Biochemist: The site has a phenylalanine on a strand, its ring available to a binder. What is the protein, and what faces that ring?

Structural biologist: The target is a HicB-like antitoxin domain-containing protein from Secundilactobacillus malefermentans, and the binder is a nanobody. Structures and outcomes alike are computed, so the rankings reflect predicted binding and nothing measured.

Biochemist: The target sequence is: MQNDMVSYPAVLTPLENDHFLISFPDIPGAFATAPCLSDAFSLAVDTLGSALLDRPNLPLPSDPPKNQFGPDGSLTILISVDLTHVA

The starting nanobody is: EVQLVESGGGLVQAGGSLRLSCAASGFTFPIDLMYWYRQAPGKEREWVAAITYDGRQLYADSVKGRFTISRDNSKNTVYLQMNSLKPEDTAVYYCNVQVRTRGPHYDRYWGQGTQVTVSS

Folding the sequences together gives this model.
């Protein structure tokens, strides 16, 4: 059960017009943008799942920061995906 | 019809510069993210740079300080200025765009690529 779930920190960074950049520090090129915060949580899950697809070795996840709020207004959250549902 | 056309590739000596362009056509909405990727023979495709609609630039560590991504939203065109080129930058460079069509889903579109060859 726990061996099928992986978690990575995602950074949600404010952009112009109340949009958010979603990035994964451990996964180069894994980005999305969202028009609001509630969409950002959904898109982060989809972005992580897609970024892990077909990888022979998964990147090592970083520990999340102690303070989830960054000085730039960013928010760091843990995003989990179930590897048994990643095709 | 959606099309992505890369240009600007070629042969250049180490230390030289090239500017790549990718014109995206057939889109009626803003393109959320525009990317450059590259693939050298026998290697996996790797992410190089990305730029958001409002101009936030993102770079892979291997190109920071040497490459600059930019976009012209009036032309739906993304550029990659590549300076201080090294032989390890030799690859086919692909542009890629990420478009929000409806709801929380994105579509991604790829160009055909342009060859960059850096000789020593």
């Amino acid at each position: 059960m726990q061996n099928d779930m992986v978690s990575y920190p995602a950074v949600l960074t404010p952009l112009e017009n109340d949009h958010f950049l979603i990035s994964f520090p451990d996964i180069p090129g894994a980005f999305a943008t969202a028009p609001c915060l509630s969409d950002a949580f959904s898109l982060a899950v989809d972005t992580l799942g897609s970024a892990l697809l077909d990888r022979p070795n998964l990147p090592l996840p970083s520990d999340p920061p102690k303070n989830q709020f960054g000085p730039d207004g960013s928010l760091t959250i843990l995003i989990s995906v179930d590897l048994t549902h990643v095709a | 019809e959606v099309q992505l056309v890369e240009s600007g590739g070629g042969l250049v000596q180490a230390g030289g510069s090239l500017r790549l362009s990718c014109a995206a056509s057939g889109f009626t909405f803003p393109i959320d993210l525009m990317y450059w990727y590259r693939q050298a023979p026998g290697k996996e495709r790797e992410w190089v740079a990305a730029i958001t609609y409002d101009g936030r630039q993102l770079y892979a560590d291997s190109v920071k300080g040497r490459f600059t991504i930019s976009r012209d939203n009036s032309k739906n065109t993304v550029y990659l200025q590549m300076n201080s080129l090294k032989p390890e930058d030799t690859a086919v460079y692909y542009c890629n765009v990420q478009v929000r069509t409806r709801g929380p889903h994105y579509d991604r579109y790829w160009g055909q690529g342009t060859q960059v060859t850096v000789s020593s």

Numbering sequentially along each chain, where does it sit?

Structural biologist: The binder's Leu33, Tyr35, Trp47, Ala50 and Leu58 surround the target's Phe31. CDR2 also reaches the target's Leu15, while in CDR3, Arg100 forms a salt bridge with the target's Asp39.

Biochemist: The first variant has isoleucine in place of Leu33 in CDR1, methionine in place of Leu58 in CDR2 and tyrosine in place of Pro104 in CDR3. How does it fare?

Structural biologist: It ranks higher and becomes the working design. Ile33 still covers the target's Phe31, Ala32 and Thr33, and Met58 its Leu21 and Phe31. Where proline only grazed the target, Tyr104 hydrogen-bonds to Asp39 and rests against Ser42 and Leu43. The binder's Arg108 also gains a hydrogen bond to the target's Gly29 backbone. The tyrosine may be helping, but no change is isolated here.

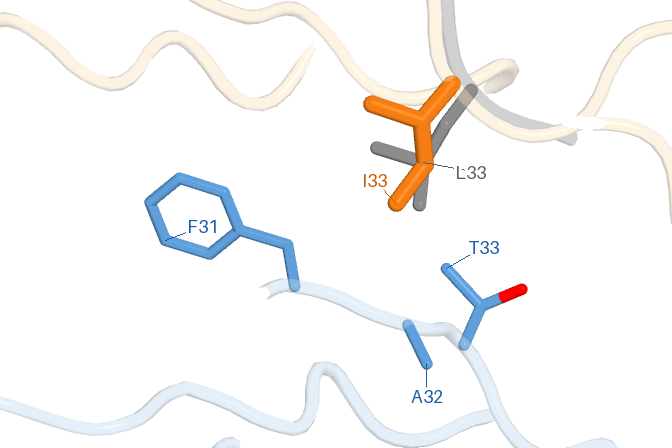
Isoleucine in place of Leu33 beside Phe31, Ala32 and Thr33, with the old side chain gray, the new one orange and target residues blue. Each close-up shows one of several predicted models, with close polar atoms joined by dashes; the text counts only contacts that most of the models share.

Biochemist: What about tryptophan in place of Ile33, asparagine in place of Tyr35 and phenylalanine in place of Tyr104?

Structural biologist: That ranks far lower, and no reliable binding position emerges. Tryptophan could crowd the target's Phe31, asparagine removes a ring that lay against it, and phenylalanine lacks the hydroxyl to bond with Asp39. Any of these might contribute.

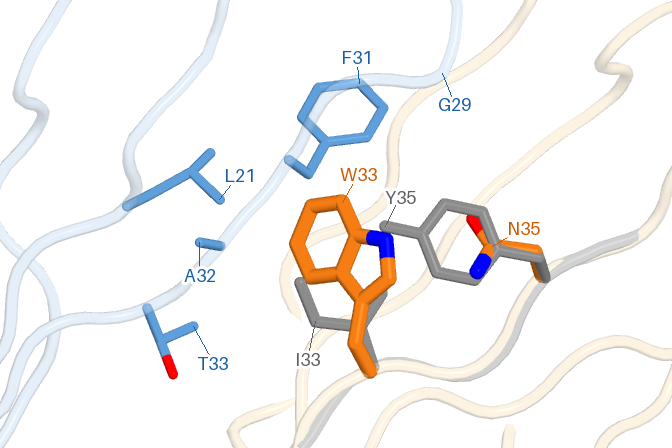
Tryptophan at 33 and asparagine at 35, laid onto the earlier pose near the target's Gly29, Phe31 and Thr33.

Biochemist: And arginine in place of Tyr106, in CDR3?

Structural biologist: This one ranks higher and is carried forward. Tyrosine touched the target's Ala32 and bonded to the Thr33 backbone. Arginine hydrogen-bonds to the Phe31 backbone and to Thr47, and leans on Ser50. Its long, flexible donor side chain seems suited to bridging strand and helix. The binder's Tyr104 now also meets Val45, Asp46 and Gly49 on that helix, though its Tyr35 and Gln98 lose contacts with Phe31.

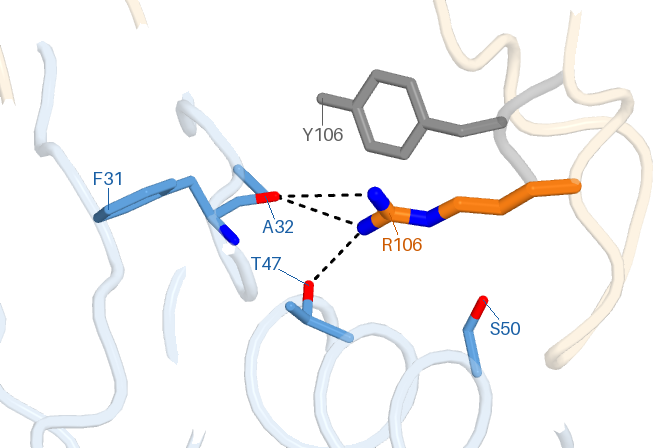
Arginine in place of Tyr106 near the target's Phe31, Thr47 and Ser50, with the old binder laid onto the new pose.

Biochemist: Suppose we have arginine in place of the binder's Ala50, in CDR2.

Structural biologist: The variant ranks far lower, with no dependable placement on the target. Alanine's methyl sits directly against the target's Phe31, probably leaving little room for a long, charged side chain.

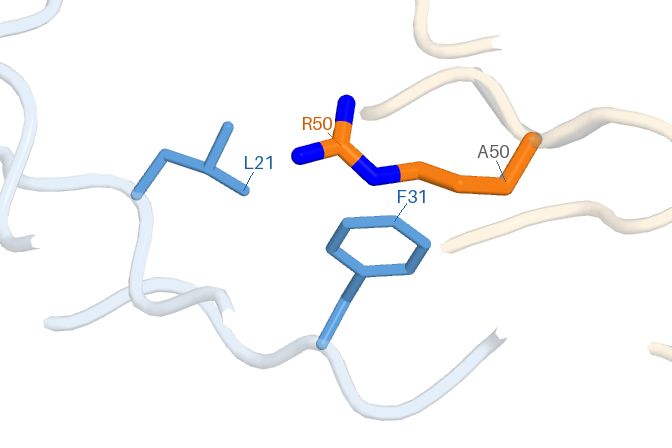
Arginine in place of Ala50, laid onto the earlier pose beside the target's Leu21 and Phe31.

Biochemist: How about leucine in place of Arg56, also in CDR2?

Structural biologist: Lower, so arginine stays. It lay along the target's Leu15 and hydrogen-bonded to the Pro14 backbone. Leucine cannot offer that side-chain bond and settles against Leu21 instead. The binder's Ile33 and Thr52 also lose touch with the target's Thr33, suggesting that the cost spreads to neighbours.

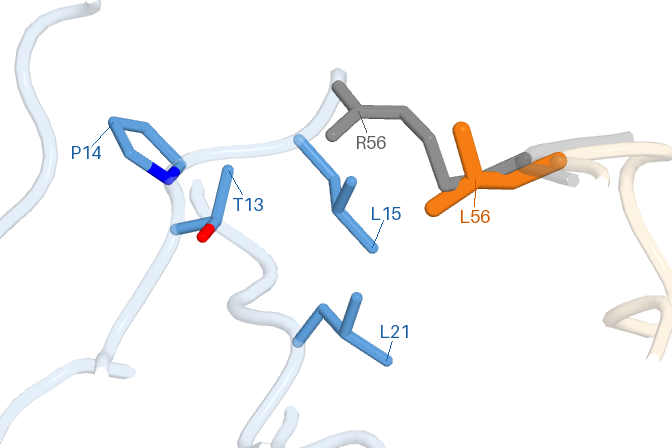
Leucine in place of Arg56 near the target's Pro14, Leu15 and Leu21.

Biochemist: Now lysine in place of Gly103 and valine in place of Asp107, both in CDR3?

Structural biologist: Together they rank higher, giving a new working design. Their own contacts don't explain it: position 103 only brushes the target's Asp46, and 107 has no lasting contact, before or after. Nearby, the binder's Arg100 moves from Leu43 to Asp46, Tyr104 bonds to Asp46 through its own backbone, and His105 bonds to the target's Ala87 backbone. A reshaped loop, or more positive charge near an acidic helix, could be responsible.

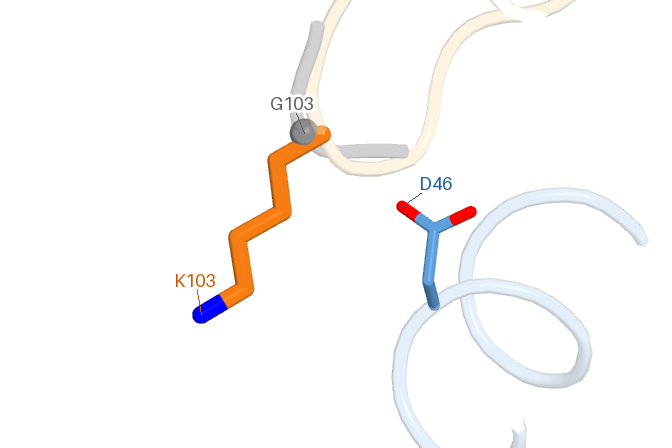
Lysine in place of Gly103 beside the target's Asp46.

Biochemist: What does valine in place of Met58 do?

Structural biologist: It ranks about level, and methionine is retained. The shorter valine keeps contact with the target's Phe31 but no longer reaches Leu21, so that extra reach appears dispensable.

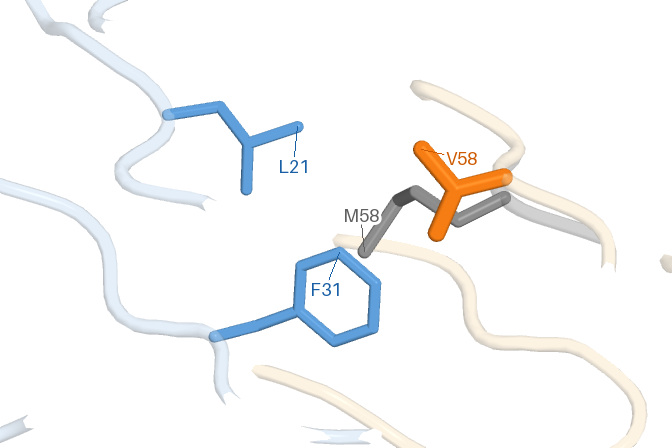
Valine in place of Met58 near the target's Leu21 and Phe31.

Biochemist: Take glutamine in place of Thr52, histidine in place of Arg56 and isoleucine in place of Arg106.

Structural biologist: That combination ranks far lower. The binder shifts, with Gln52 leaving the target's Thr33 for Leu15, which His56 also touches. Ile106 lies against Leu43 and bonds to Asp46 through its backbone, but its hydrocarbon side chain cannot replace arginine's bonds to Phe31 and Thr47. The salt bridge that the binder's Arg100 had formed with Asp46 goes too. The changes cannot be judged separately.

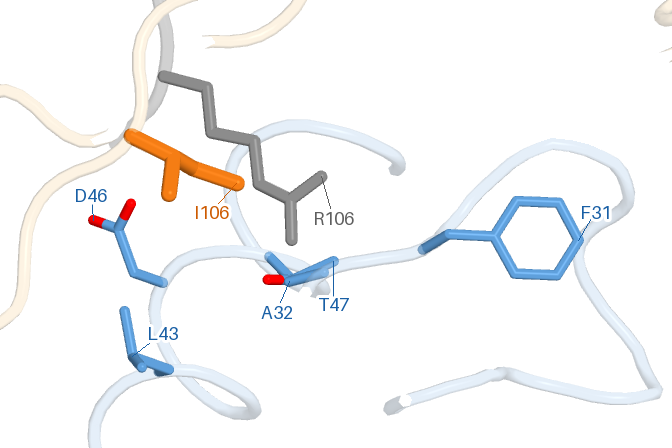
Isoleucine in place of Arg106 near the target's Phe31, Leu43, Asp46 and Thr47, with the old binder laid onto the new pose.

Biochemist: And serine in place of Arg108, in CDR3?

Structural biologist: The ranking is essentially unchanged, and the working design keeps arginine. It hydrogen-bonded to the target's Ser50 and formed a salt bridge with Asp54, whereas serine holds no steady contact. Perhaps water competes for that ion pair, or a new bond from the binder's His105 to the target's Val86 backbone compensates.

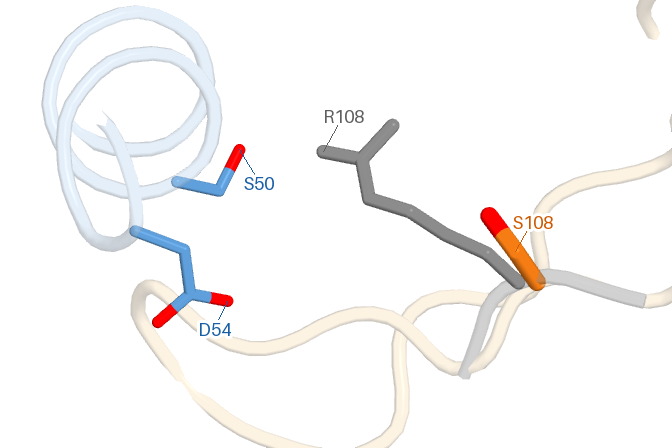
Serine in place of Arg108 near the target's Ser50 and Asp54.

Biochemist: What of tryptophan in place of Tyr104, phenylalanine in place of His105 and histidine in place of Arg106?

Structural biologist: They rank lower as a set. Tyr104 lay among the target's Val45, Asp46, Gly49, His85 and Val86, but with the binder repositioned, tryptophan sits by Asp39 and Ser42. Phe105 lacks histidine's contacts with Leu53 and Ala87, and His106 bonds to Asp46 instead of bridging Phe31 and Thr47. The binder's Tyr35 gains contacts with Phe31, apparently too little to offset the loop's displacement.

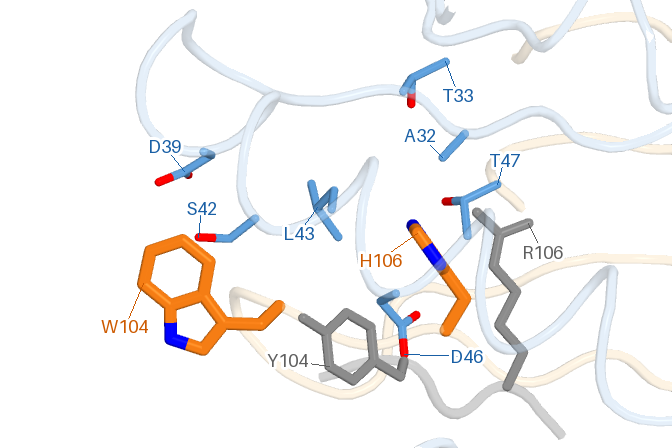
Tryptophan at 104 and histidine at 106 near the target's Asp39, Ser42, Leu43 and Asp46, with the old binder laid onto the new pose.

Biochemist: How does proline in place of Tyr104 do alone?

Structural biologist: This return to the starting residue ranks lower. Proline makes no persistent contact, having neither the broad ring that covered the target's helix nor a backbone NH to donate. That supports a real contribution from tyrosine in the model.

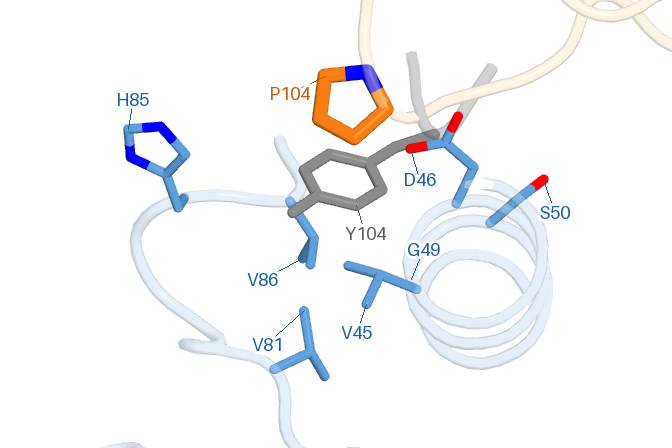
Proline in place of Tyr104 near the target's Val45, Asp46, Gly49, His85 and Val86.

Biochemist: Consider asparagine in place of Tyr35, tyrosine in place of Arg100 and leucine in place of Tyr104.

Structural biologist: The result ranks far lower. The binder's Tyr35 was by now only skimming the target, and asparagine has no steady contact. Uncharged Tyr100 gives up the Asp46 salt bridge to lie against the target's Leu43, while Leu104 ends up at Asp39 in an altered pose. Losing charge pairing and ring coverage together is a plausible cause.

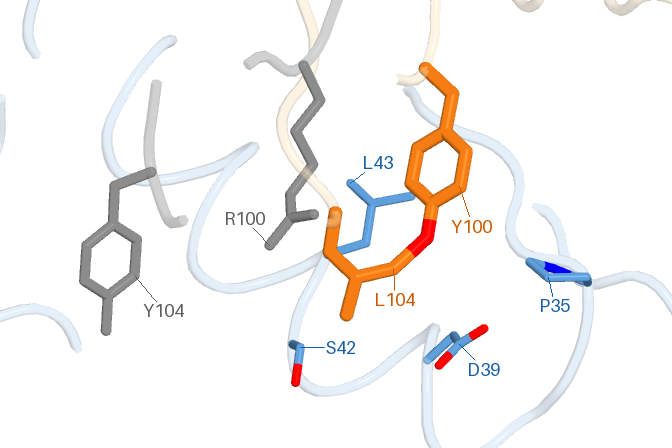
Leucine at 104 and tyrosine at 100 near the target's Asp39 and Leu43, with the old binder laid onto the new pose.

Biochemist: And valine in place of each of Arg56, Met58 and Tyr104?

Structural biologist: Far lower. Val56 scarcely reaches the target's Leu15, Val58 keeps only Phe31, and Val104 moves to Asp39 and Ser42 as the binder shifts. Arg100 loses its salt bridge as well. Valine at 58 was neutral alone, so suspicion falls on the other shortened side chains.

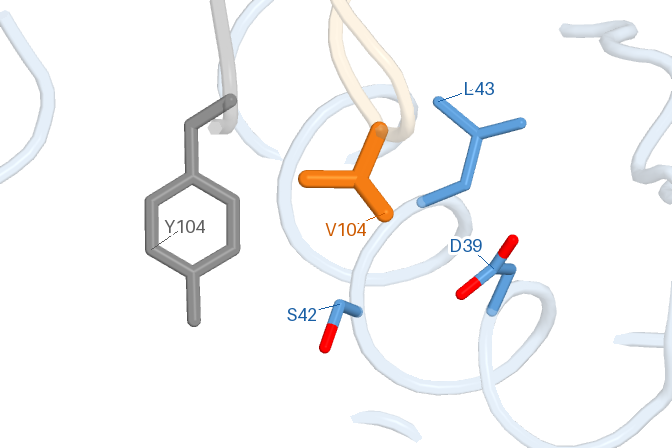
Valine in place of Tyr104 near the target's Asp39, Ser42 and Leu43, with the old binder laid onto the new pose.

Biochemist: What happens with tyrosine in place of Arg106 at this stage?

Structural biologist: The reversal ranks lower. Tyrosine returns to the target's Ala32, Thr33 and Leu43, giving up arginine's bonds to Phe31 and Thr47. The pose changes, and the binder's Arg100 parts from Asp46. This suggests that Arg106 helps position the whole loop.

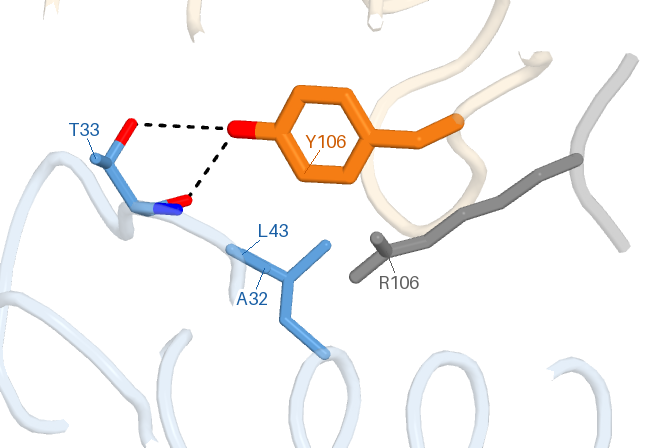
Tyrosine in place of Arg106 near the target's Ala32, Thr33 and Leu43, with the old binder laid onto the new pose.

Biochemist: And leucine in place of Met58, proline in place of Tyr104 and tyrosine in place of Arg106?

Structural biologist: Restoring these starting residues ranks lower. Leucine touches the target's Leu21 and Phe31 just as methionine did, but proline loses its hold, and Tyr106 engages only Thr47 as the binder moves. That agrees with each CDR3 reversal on its own.

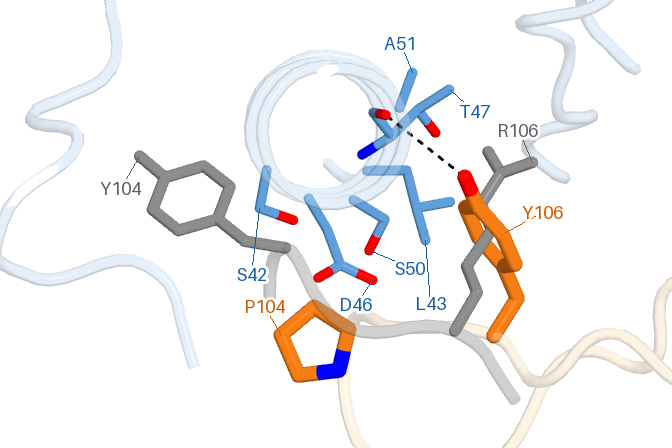
Proline at 104 and tyrosine at 106 near the target's Asp46, Thr47 and Ser50, with the old binder laid onto the new pose.

Biochemist: What about tyrosine in place of Met58 with asparagine in place of Arg100?

Structural biologist: The pair ranks far lower. Tyr58 still meets the target's Leu21 and Phe31, but short, neutral Asn100 leaves Asp46 and just grazes Thr33. The binder resettles, and its Tyr104 loses Val45 and the bond to Asp46. The missing salt bridge could explain this, as could extra bulk at 58.

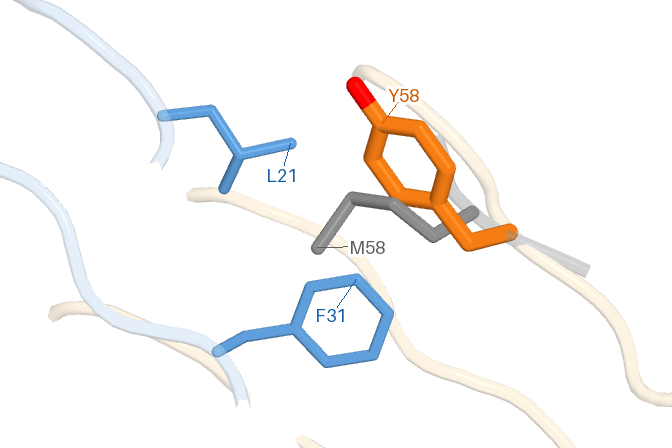
Tyrosine in place of Met58 beside the target's Leu21 and Phe31.

Biochemist: How about glutamate in place of Asp32 in CDR1, serine in place of Arg100 and arginine in place of Tyr104?

Structural biologist: This ranks far lower. Glu32 preserves a hydrogen bond to the target's Thr33, though not the snug contact, and Ser100 makes no stable contact. Arg104 touches Asp46 without a salt bridge and lacks tyrosine's wider footprint, so relocating the positive charge seems a poor substitute.

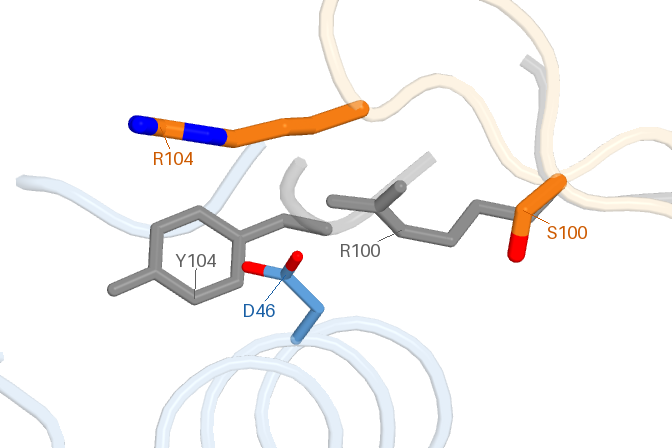
Arginine at 104 and serine at 100 near the target's Asp46, with the old binder laid onto the new pose.

Biochemist: Which design comes out best overall?

Structural biologist: The one carrying Ile33, Met58, Lys103, Tyr104, Arg106 and Val107. It ranks far higher than the start, with a confidently predicted interface.

Its sequence is: EVQLVESGGGLVQAGGSLRLSCAASGFTFPIDIMYWYRQAPGKEREWVAAITYDGRQMYADSVKGRFTISRDNSKNTVYLQMNSLKPEDTAVYYCNVQVRTRKYHRVRYWGQGTQVTVSS

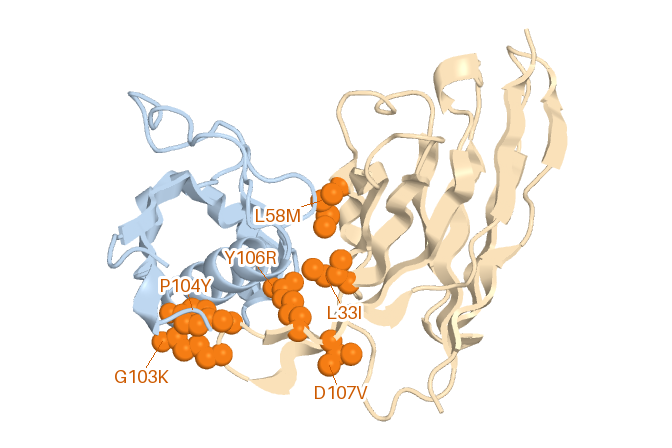
The final complex, with the target pale blue, the binder pale orange and side chains that differ from the start as orange spheres.

Biochemist: So what does this target want from a binder?

Structural biologist: The predictions favor a close, nonpolar fit around the target's Phe31, built from the binder's Ile33, Trp47, a small residue at 50 and an aliphatic one at 58. Beside Leu15, arginine at 56 is preferred to leucine.

At the target's helix, they favor tyrosine at 104 for its broad contact and arginine at 106 to link Thr47 with the Phe31 backbone. Arg100 opposite Asp46 also looks worth keeping, though it is only ever replaced alongside other changes, whereas Arg108's salt bridge appears optional. Avoid a long, charged residue at 50, shrinking the side chain at 104, and changes that draw CDR3 away from the helix around Asp46.